The target is a cupin domain protein from Pirellulaceae.

Target sequence: MSTLAQPGTAIDVGPLGAAFAEASPGILLKTDAMKVRRLIISKGKEIPEHKATGEITVHCIEGNVLFHCLGNSIELTAGKLLYLPAGELHAVTARENSTLLVTMLSAN

Starting binder, a nanobody, numbered sequentially along the chain: QVQLVESGGGLVQVGGSLRLSCVVSGSVSEFNTMGWYRQAPGKRREMVADINFLDDADYAGSVKGRFTISRDNAKKTSYLQMNNVKPEDTGVYYCRLKYKRSYWGQGTQVTVSS

In silico complex, binder last:
């Protein structure tokens, strides 16, 4: 099965709040053209430098992360969204318990 | 301590298929990249495929369309499905897990024969 959600069905991607410690990360939606994934990053944890083969957006739903890319560190807090082109190296440091919604396009 | 154990290597005829598995033990962040590298006699170890924590896969040009990498995070396992194998696919295949540093398995031999 290439997708977790039916077309037209709403997916709750809001802040986990008190449920943060119990929540599991995972793919919310997967099609041939795109994936949407929730990342759950505990305070003080890191995602080391990596890249995606397709374009991505990173939407901070809750918390505070430092997003490291292009020689800079960018603070993402709730409600902020960041775009990266395919192949752009980036890393993430969670300053607080944080939930990120990542949308990734397929590279073809 | 992190350990990687490969399995599934062996003899396979030209045009055949083989599936390699790599099981990771020990504690390591889920935000890793798992991959497969290979080394033929007298050659440098080369990347074959990798797949990151976003399930985003990348392939060497020589195997694209023939090999498929996948991962099962619940089992802490990566798989390399090798289809339509060629003599040049012969070598020792190493599993790799990268999180800040690389962890390597001991390798499994794949031999393609006619």
């Amino acid at each position: 099965m290439s997708t977790l959600a039916q077309p037209g069905t709403a997916i709750d991607v809001g802040p986990l709040g008190a449920a943060f410690a119990e929540a599991s990360p995972g793919i919310l939606l997967k099609t041939d053209a795109m994936k949407v994934r929730r990342l759950i990053i505990s305070k003080g944890k890191e995602i080391p430098e990596h890249k995606a083969t397709g374009e991505i957006t990173v939407h901070c739903i809750e918390g505070n992360v430092l997003f490291h890319c292009l020689g800079n560190s960018i603070e993402l807090t709730a409600g902020k969204l960041l775009y990266l082109p395919a192949g752009e190296l980036h890393a993430v440091t969670a300053r607080e318990n944080s939930t990120l919604l990542v949308t990734m396009l397929s590279a073809n | 301590q992190v350990q990687l154990v490969e399995s599934g290597g062996g003899l396979v005829q030209v045009g055949g298929s083989l599936r390699l598995s790599c099981v990771v033990s020990g504690s390591v962040s889920e935000f890793n990249t798992m991959g497969w590298y290979r080394q033929a006699p007298g050659k440098r170890r080369e990347m074959v495929a990798d797949i990151n924590f976003l399930d985003d896969a990348d392939y060497a040009g020589s195997v694209k369309g023939r090999f498929t990498i996948s991962r099962d995070n619940a089992k802490k396992t990566s798989y390399l499905q090798m289809n339509n194998v060629k003599p040049e696919d012969t070598g020792v295949y190493y599993c790799r897990l990268k999180y800040k540093r690389s962890y390597w398995g001991q390798g499994t031999q794949v031999t393609v024969s006619s």

Every structure and binding effect described here is predicted by computation rather than measured.

Q: Predicted gain, loss or no change from D56S, in the binder's CDR2 loop?

A: Gain. Like Asp56, Ser56 rests against target Ala52 and Thr53 and hydrogen-bonds to the Thr53 backbone, though it gives up a second bond to Thr53 and contact with target Met104. Binder Asp55 trades a backbone hydrogen bond to target Lys35 for a salt bridge, binder Asp58 pairs with target Lys51, and binder Leu54 reaches target His50. The smaller, neutral side chain may let the loop settle better. This candidate becomes the current lead.

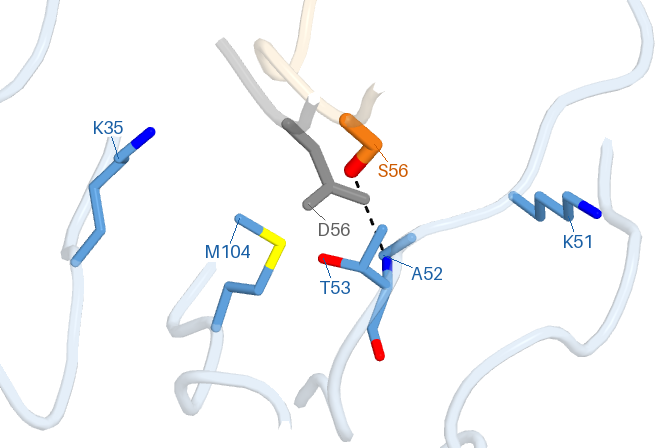
D56S near target Lys35, Lys51, Ala52, Thr53 and Met104, with the old side chain gray, the new one orange and target residues blue. Only one of the repeated predictions is pictured each time, with dashes for its possible hydrogen bonds; the text follows the consensus of the predictions, so the two can differ.

Q: How is S56Q expected to change binding?

A: It erodes binding. Gln56 reaches target Met104 and bonds to Thr53, but no longer to its backbone. Binder Asn52, Leu54 and Asp55 each lose an interaction too, suggesting that the longer side chain displaces the loop. Ser56 stays.

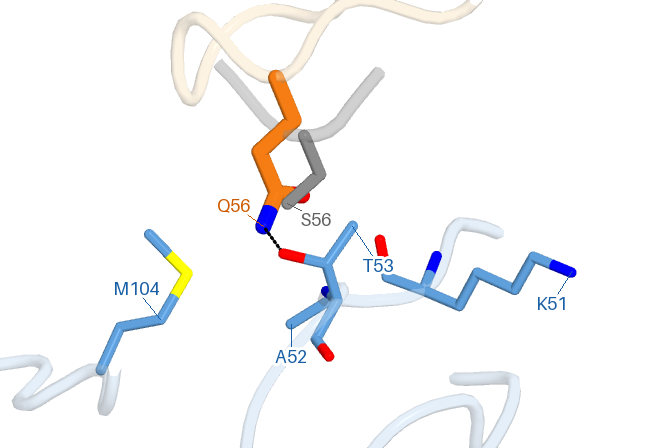
S56Q beside target Lys51, Ala52, Thr53 and Met104.

Q: Is E30Y, in CDR1, likely to make the binder stickier?

A: Yes, likely stickier. Glu30 only grazes target Pro25 and Ile40, whereas Tyr30 lies against Pro25, and binder Phe31 now meets target Leu39. An aromatic face probably suits the proline ring better than a carboxylate does. E30Y joins D56S in the current lead.

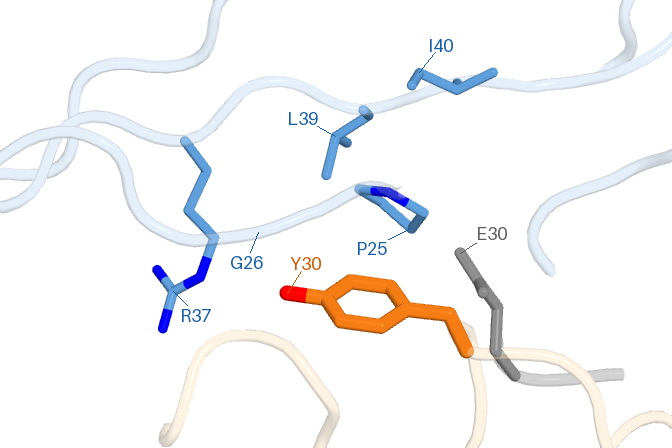
E30Y near target Pro25, Gly26, Leu39 and Ile40.

Q: In the prediction, does the L54Y variant still hold onto the target as well as the current lead?

A: No, it holds on less well. In CDR2, Leu54 now sits against target Arg37, His50 and Ala52, its backbone bonded to Arg37. Tyr54 keeps that bond, adds hydrogen bonds to target His50 and His90, and extends to Val102 and Met104. These richer contacts do not explain the loss, though crowding or burying a hydroxyl could carry a cost. Leu54 stays.

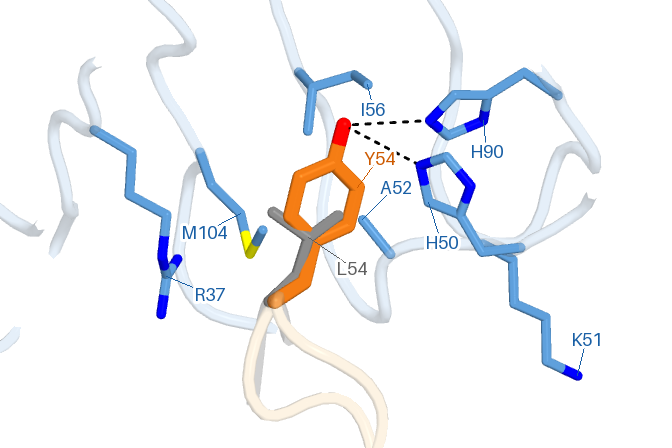
L54Y among target Arg37, His50, Ala52, His90 and Met104.

Q: Does the model give a gain, a loss or no change for S56Y?

A: A large loss. Tyr56 touches and hydrogen-bonds to target Lys51 but lacks serine's bond to the target Thr53 backbone. Binder Phe53 gains a backbone bond to target Arg37, while binder Asp58 loses its salt bridge, perhaps because the ring competes for Lys51. The change is dropped.

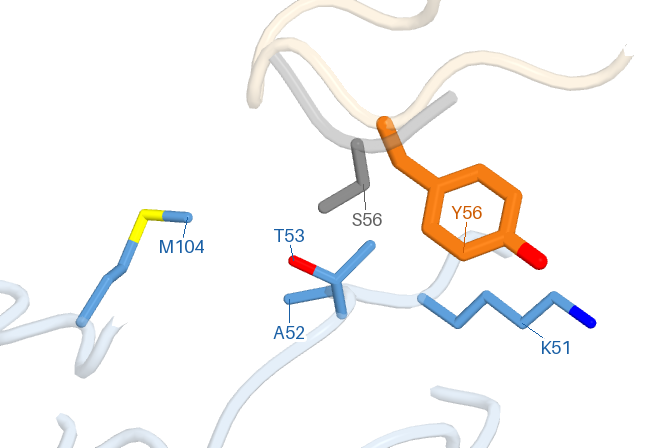
S56Y beside target Lys51, Ala52 and Thr53.

Q: What does D55N, in CDR2, do to predicted binding?

A: It erodes binding severely. Asp55 forms salt bridges with target Lys35 and Arg37, while Asn55, similar in shape but neutral, hardly reaches either. Binder Lys100 also loses its close packing with target Glu46. The negative charge appears to be what matters, and Asp55 is kept.

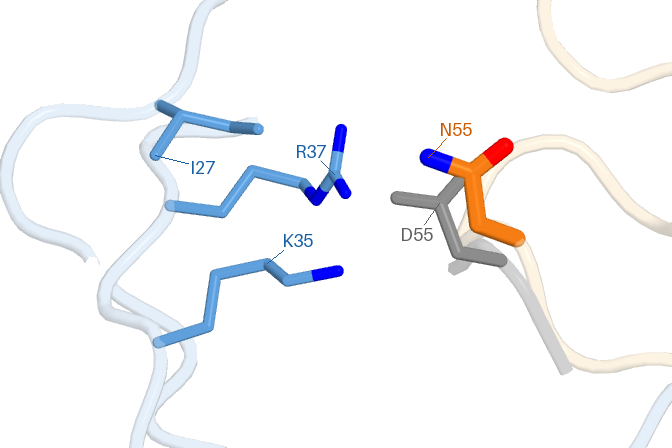
D55N near target Ile27, Lys35 and Arg37.

Q: Is L54R likely to tighten the binder's grip?

A: No, the predicted grip is far weaker. The model cannot place this variant reliably, so there are no new contacts to read. Arginine would bring length and positive charge to where leucine touches target Arg37, plausibly causing crowding and repulsion. The current lead stands.

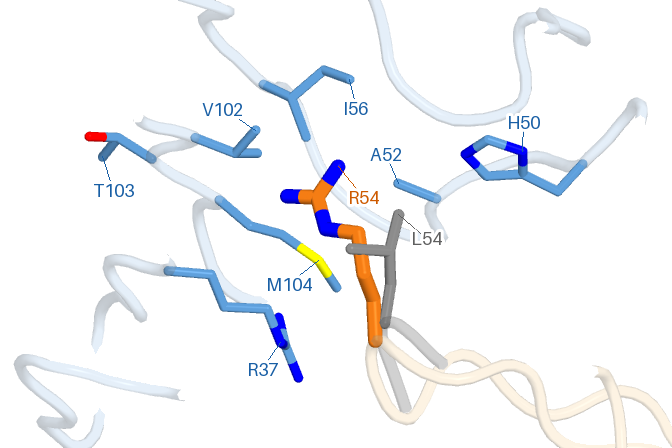
L54R, laid onto the earlier design's pose, near target Arg37, His50, Ala52 and Met104.

Q: With F31Y, in CDR1, is the binder expected to hold on as well as before?

A: Yes, and even better. Tyr31 keeps phenylalanine's contacts with target Leu39, Ile41 and Ile47, adds Pro25, and hydrogen-bonds to the Ile40 backbone. Binder Phe53 also gains a backbone bond to target Arg37. The ring seems to cover the hydrophobic patch while the hydroxyl anchors it. The current lead now carries D56S, E30Y and F31Y.

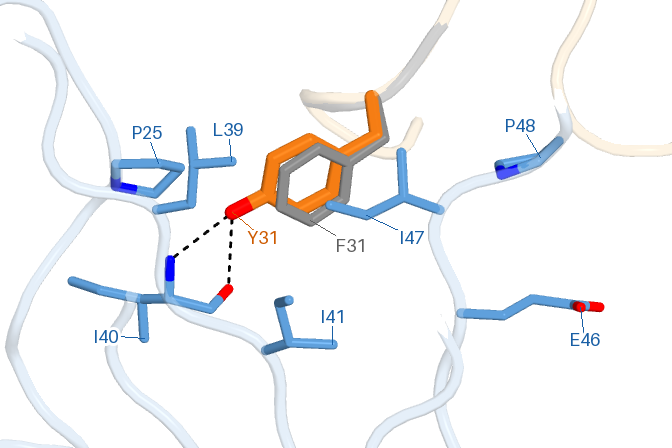
F31Y among target Pro25, Leu39, Ile40, Ile41 and Ile47.

Q: Computed gain, loss or no change from Y31S?

A: A large loss. Of tyrosine's target partners, Ser31 retains only Ile47. Binder Tyr30 takes over the bond to the target Ile40 backbone, but that apparently cannot make up for the missing ring. Tyr31 stays.

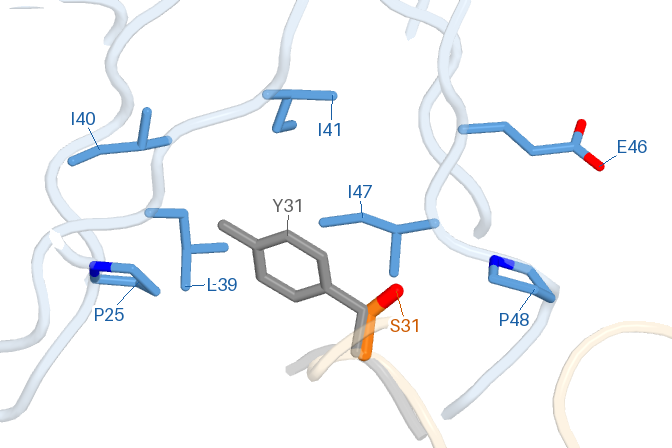
Y31S near target Pro25, Leu39, Ile40, Ile41 and Ile47.

Q: How does F53Y, in CDR2, change modelled binding?

A: It leaves binding about as is. Both rings lie against target Leu39, Ile47 and His50. Tyr53 adds a hydrogen bond to His50 but lacks the backbone bond to target Arg37, which may be an even trade. The current lead keeps Phe53.

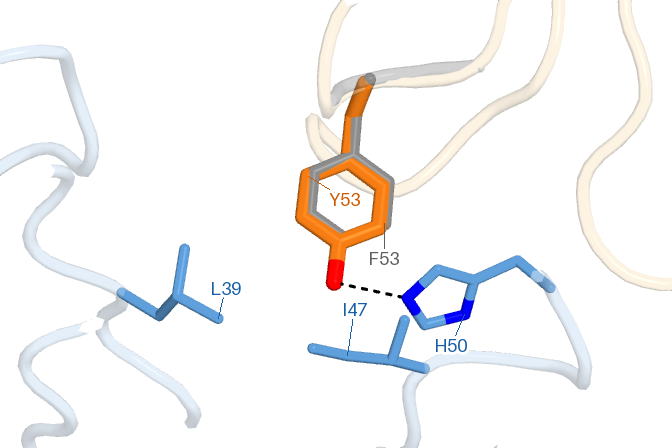
F53Y against target Leu39, Ile47 and His50.

Q: Is S56Y likely to make the binder stickier now that Tyr31 is present?

A: No, likely less sticky. Tyr56 again swaps the bond to the target Thr53 backbone for one to Lys51, and binder Asp58 again loses its salt bridge. This time binder Leu54 also loses its backbone bond to target Arg37. The ring seems a poor fit in either setting, so Ser56 remains.

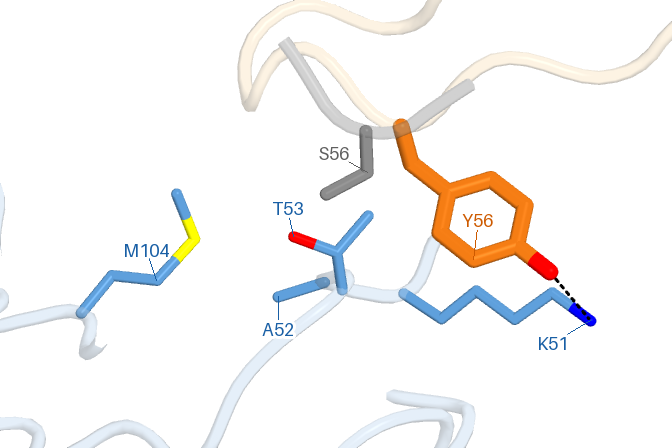
S56Y near target Lys51, Ala52, Thr53 and Met104.

Q: Is the Y31I variant predicted to hold onto the target as well as the current lead?

A: No, it holds on far less well, and no dependable bound arrangement emerges. Isoleucine is hydrophobic, but it is shorter, branches near the backbone and has no hydroxyl to offer target Ile40. Together with Y31S, this suggests that the patch needs a broad aromatic face. The change is set aside.

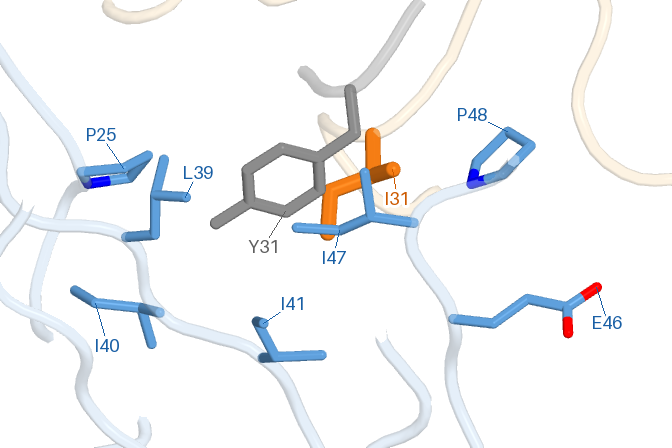
Y31I near target Pro25, Leu39, Ile40, Ile41 and Ile47.

Q: Should we expect a gain, a loss or no change from F53L?

A: A large predicted loss. Leu53 still touches target Ile47 and His50 but loses Leu39 and the backbone bond to Arg37. New contacts from binder Tyr31 to target Ile40 and from binder Asn52 to target His50 do not compensate. Since tyrosine is tolerated here, a ring is probably needed to span the site. Phe53 stays.

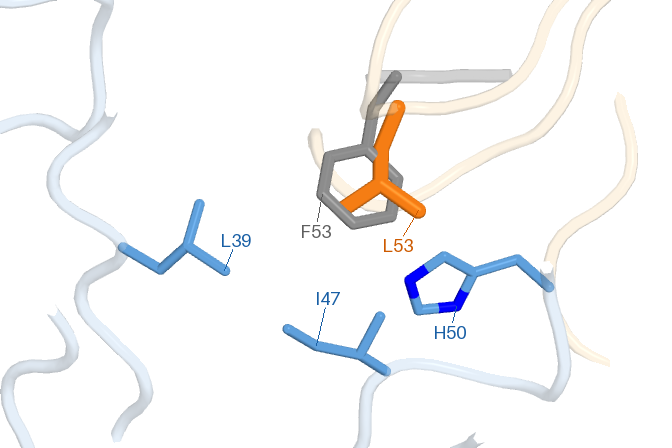
F53L beside target Leu39, Ile47 and His50.

Q: How is N52G, in CDR2, predicted to change binding?

A: It erodes binding. Asn52 hydrogen-bonds to the backbone of target Lys51, whereas Gly52 makes no lasting contact. Removing the side chain likely costs an anchor and may loosen the loop. Asn52 is retained.

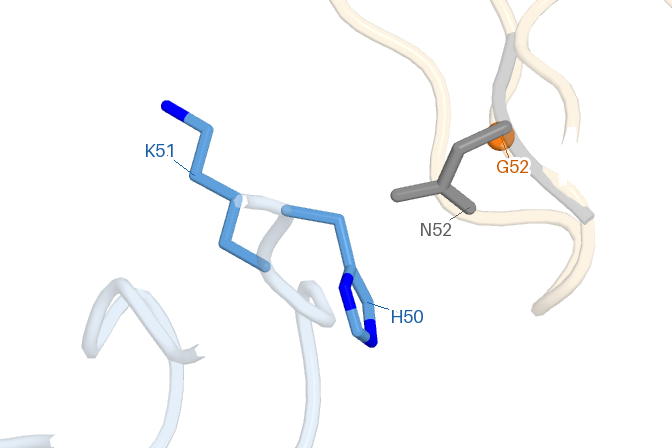
N52G near target His50 and Lys51.

Q: Is N52R likely to make the binder cling more tightly?

A: No, likely much less tightly. Arg52 keeps the bond to the target Lys51 backbone and also leans on that residue, but binder Leu54 comes away from target His50 and Ala52. The bond alone is apparently not enough, and a long, positive side chain beside lysine may push the loop out of place. The current lead is unchanged.

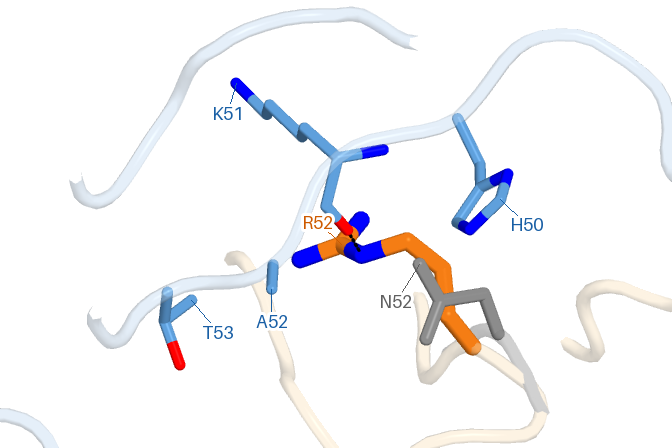
N52R beside target His50, Lys51, Ala52 and Thr53.

Q: Does the modelled Y30K variant keep the current lead's hold on the target?

A: No, it holds on less well. Tyr30 now covers target Pro25 and Gly26, while Lys30 reaches only Pro25. Binder Tyr31 shifts from target Ile41 toward Ile40, and binder Lys100 gains contact with target Pro48. Lysine, like the original glutamate, seems to cover this surface less well than a flat ring. Tyr30 stays.

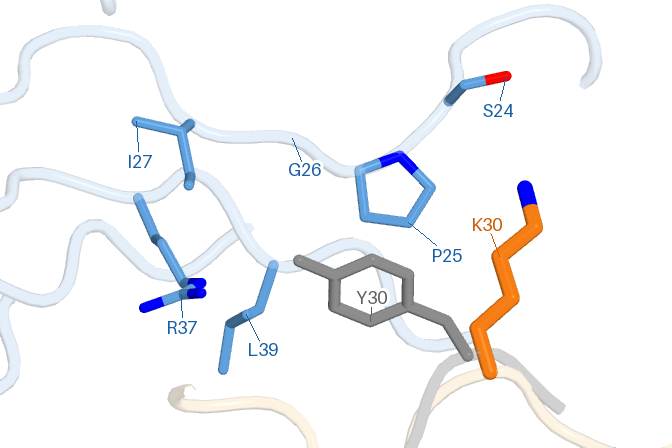
Y30K near target Ser24, Pro25, Gly26 and Ile27.

Q: Predicted gain, loss or no change from S56L?

A: A large loss. Leu56 still touches target Ala52 and Thr53, but the bond to the Thr53 backbone disappears. Binder Asn52 loses its bond to target Lys51, and binder Phe53 loses both Arg37 and Leu39 on the target. Nonpolar bulk here appears to unsettle much of CDR2, and the change is not kept.

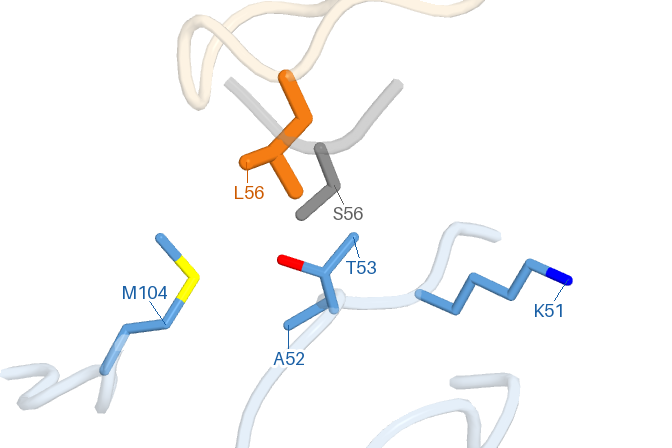
S56L beside target Lys51, Ala52, Thr53 and Met104.

Q: What effect is S56P expected to have on binding?

A: It erodes binding sharply. Pro56 stays against target Ala52 and Thr53 but cannot donate a hydrogen bond. Binder Leu54 loses target His50 and Ala52, and binder Asp58 loses its salt bridge to target Lys51. Proline's rigid backbone may also distort the loop. Ser56 remains.

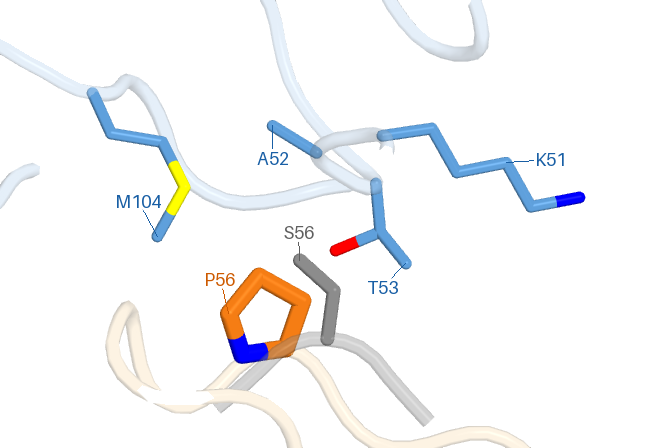
S56P near target Lys51, Ala52, Thr53 and Met104.

The best design overall carries E30Y, F31Y and D56S. It is predicted to bind far better than the starting nanobody, with moderate confidence in the modelled interface.

Final sequence: QVQLVESGGGLVQVGGSLRLSCVVSGSVSYYNTMGWYRQAPGKRREMVADINFLDSADYAGSVKGRFTISRDNAKKTSYLQMNNVKPEDTGVYYCRLKYKRSYWGQGTQVTVSS

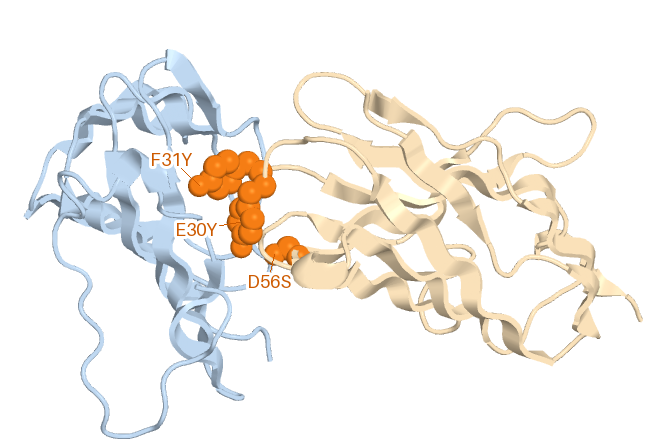
The whole final complex, with the target pale blue, the binder pale orange and the side chains that differ from the start as orange spheres.

The predictions favor aromatic side chains over the target's nonpolar surface. Binder Tyr30 covers target Pro25 and Gly26, and binder Tyr31 spans target Leu39, Ile41 and Ile47 while bonding to the Ile40 backbone. Phenylalanine or tyrosine at binder position 53 covers target Leu39, Ile47 and His50.

Elsewhere in CDR2, they favor compact residues: Asn52 and Ser56 to bond with the backbone at target Lys51 and Thr53, Leu54 to fit against target Arg37, His50 and Ala52, and a negative Asp55 to pair with target Lys35 and Arg37. Binder Asp58 pairs with target Lys51, and CDR3 residues Tyr99 and Lys100 engage target Glu46, although no candidate changes those three positions.

On the binder, the predictions argue against losing a ring at 30, 31 or 53, neutralizing 55, placing glycine at 52 or arginine at 52 or 54, and putting anything bulkier than leucine at 54 or serine at 56. Extra contacts alone do not guarantee better predicted binding.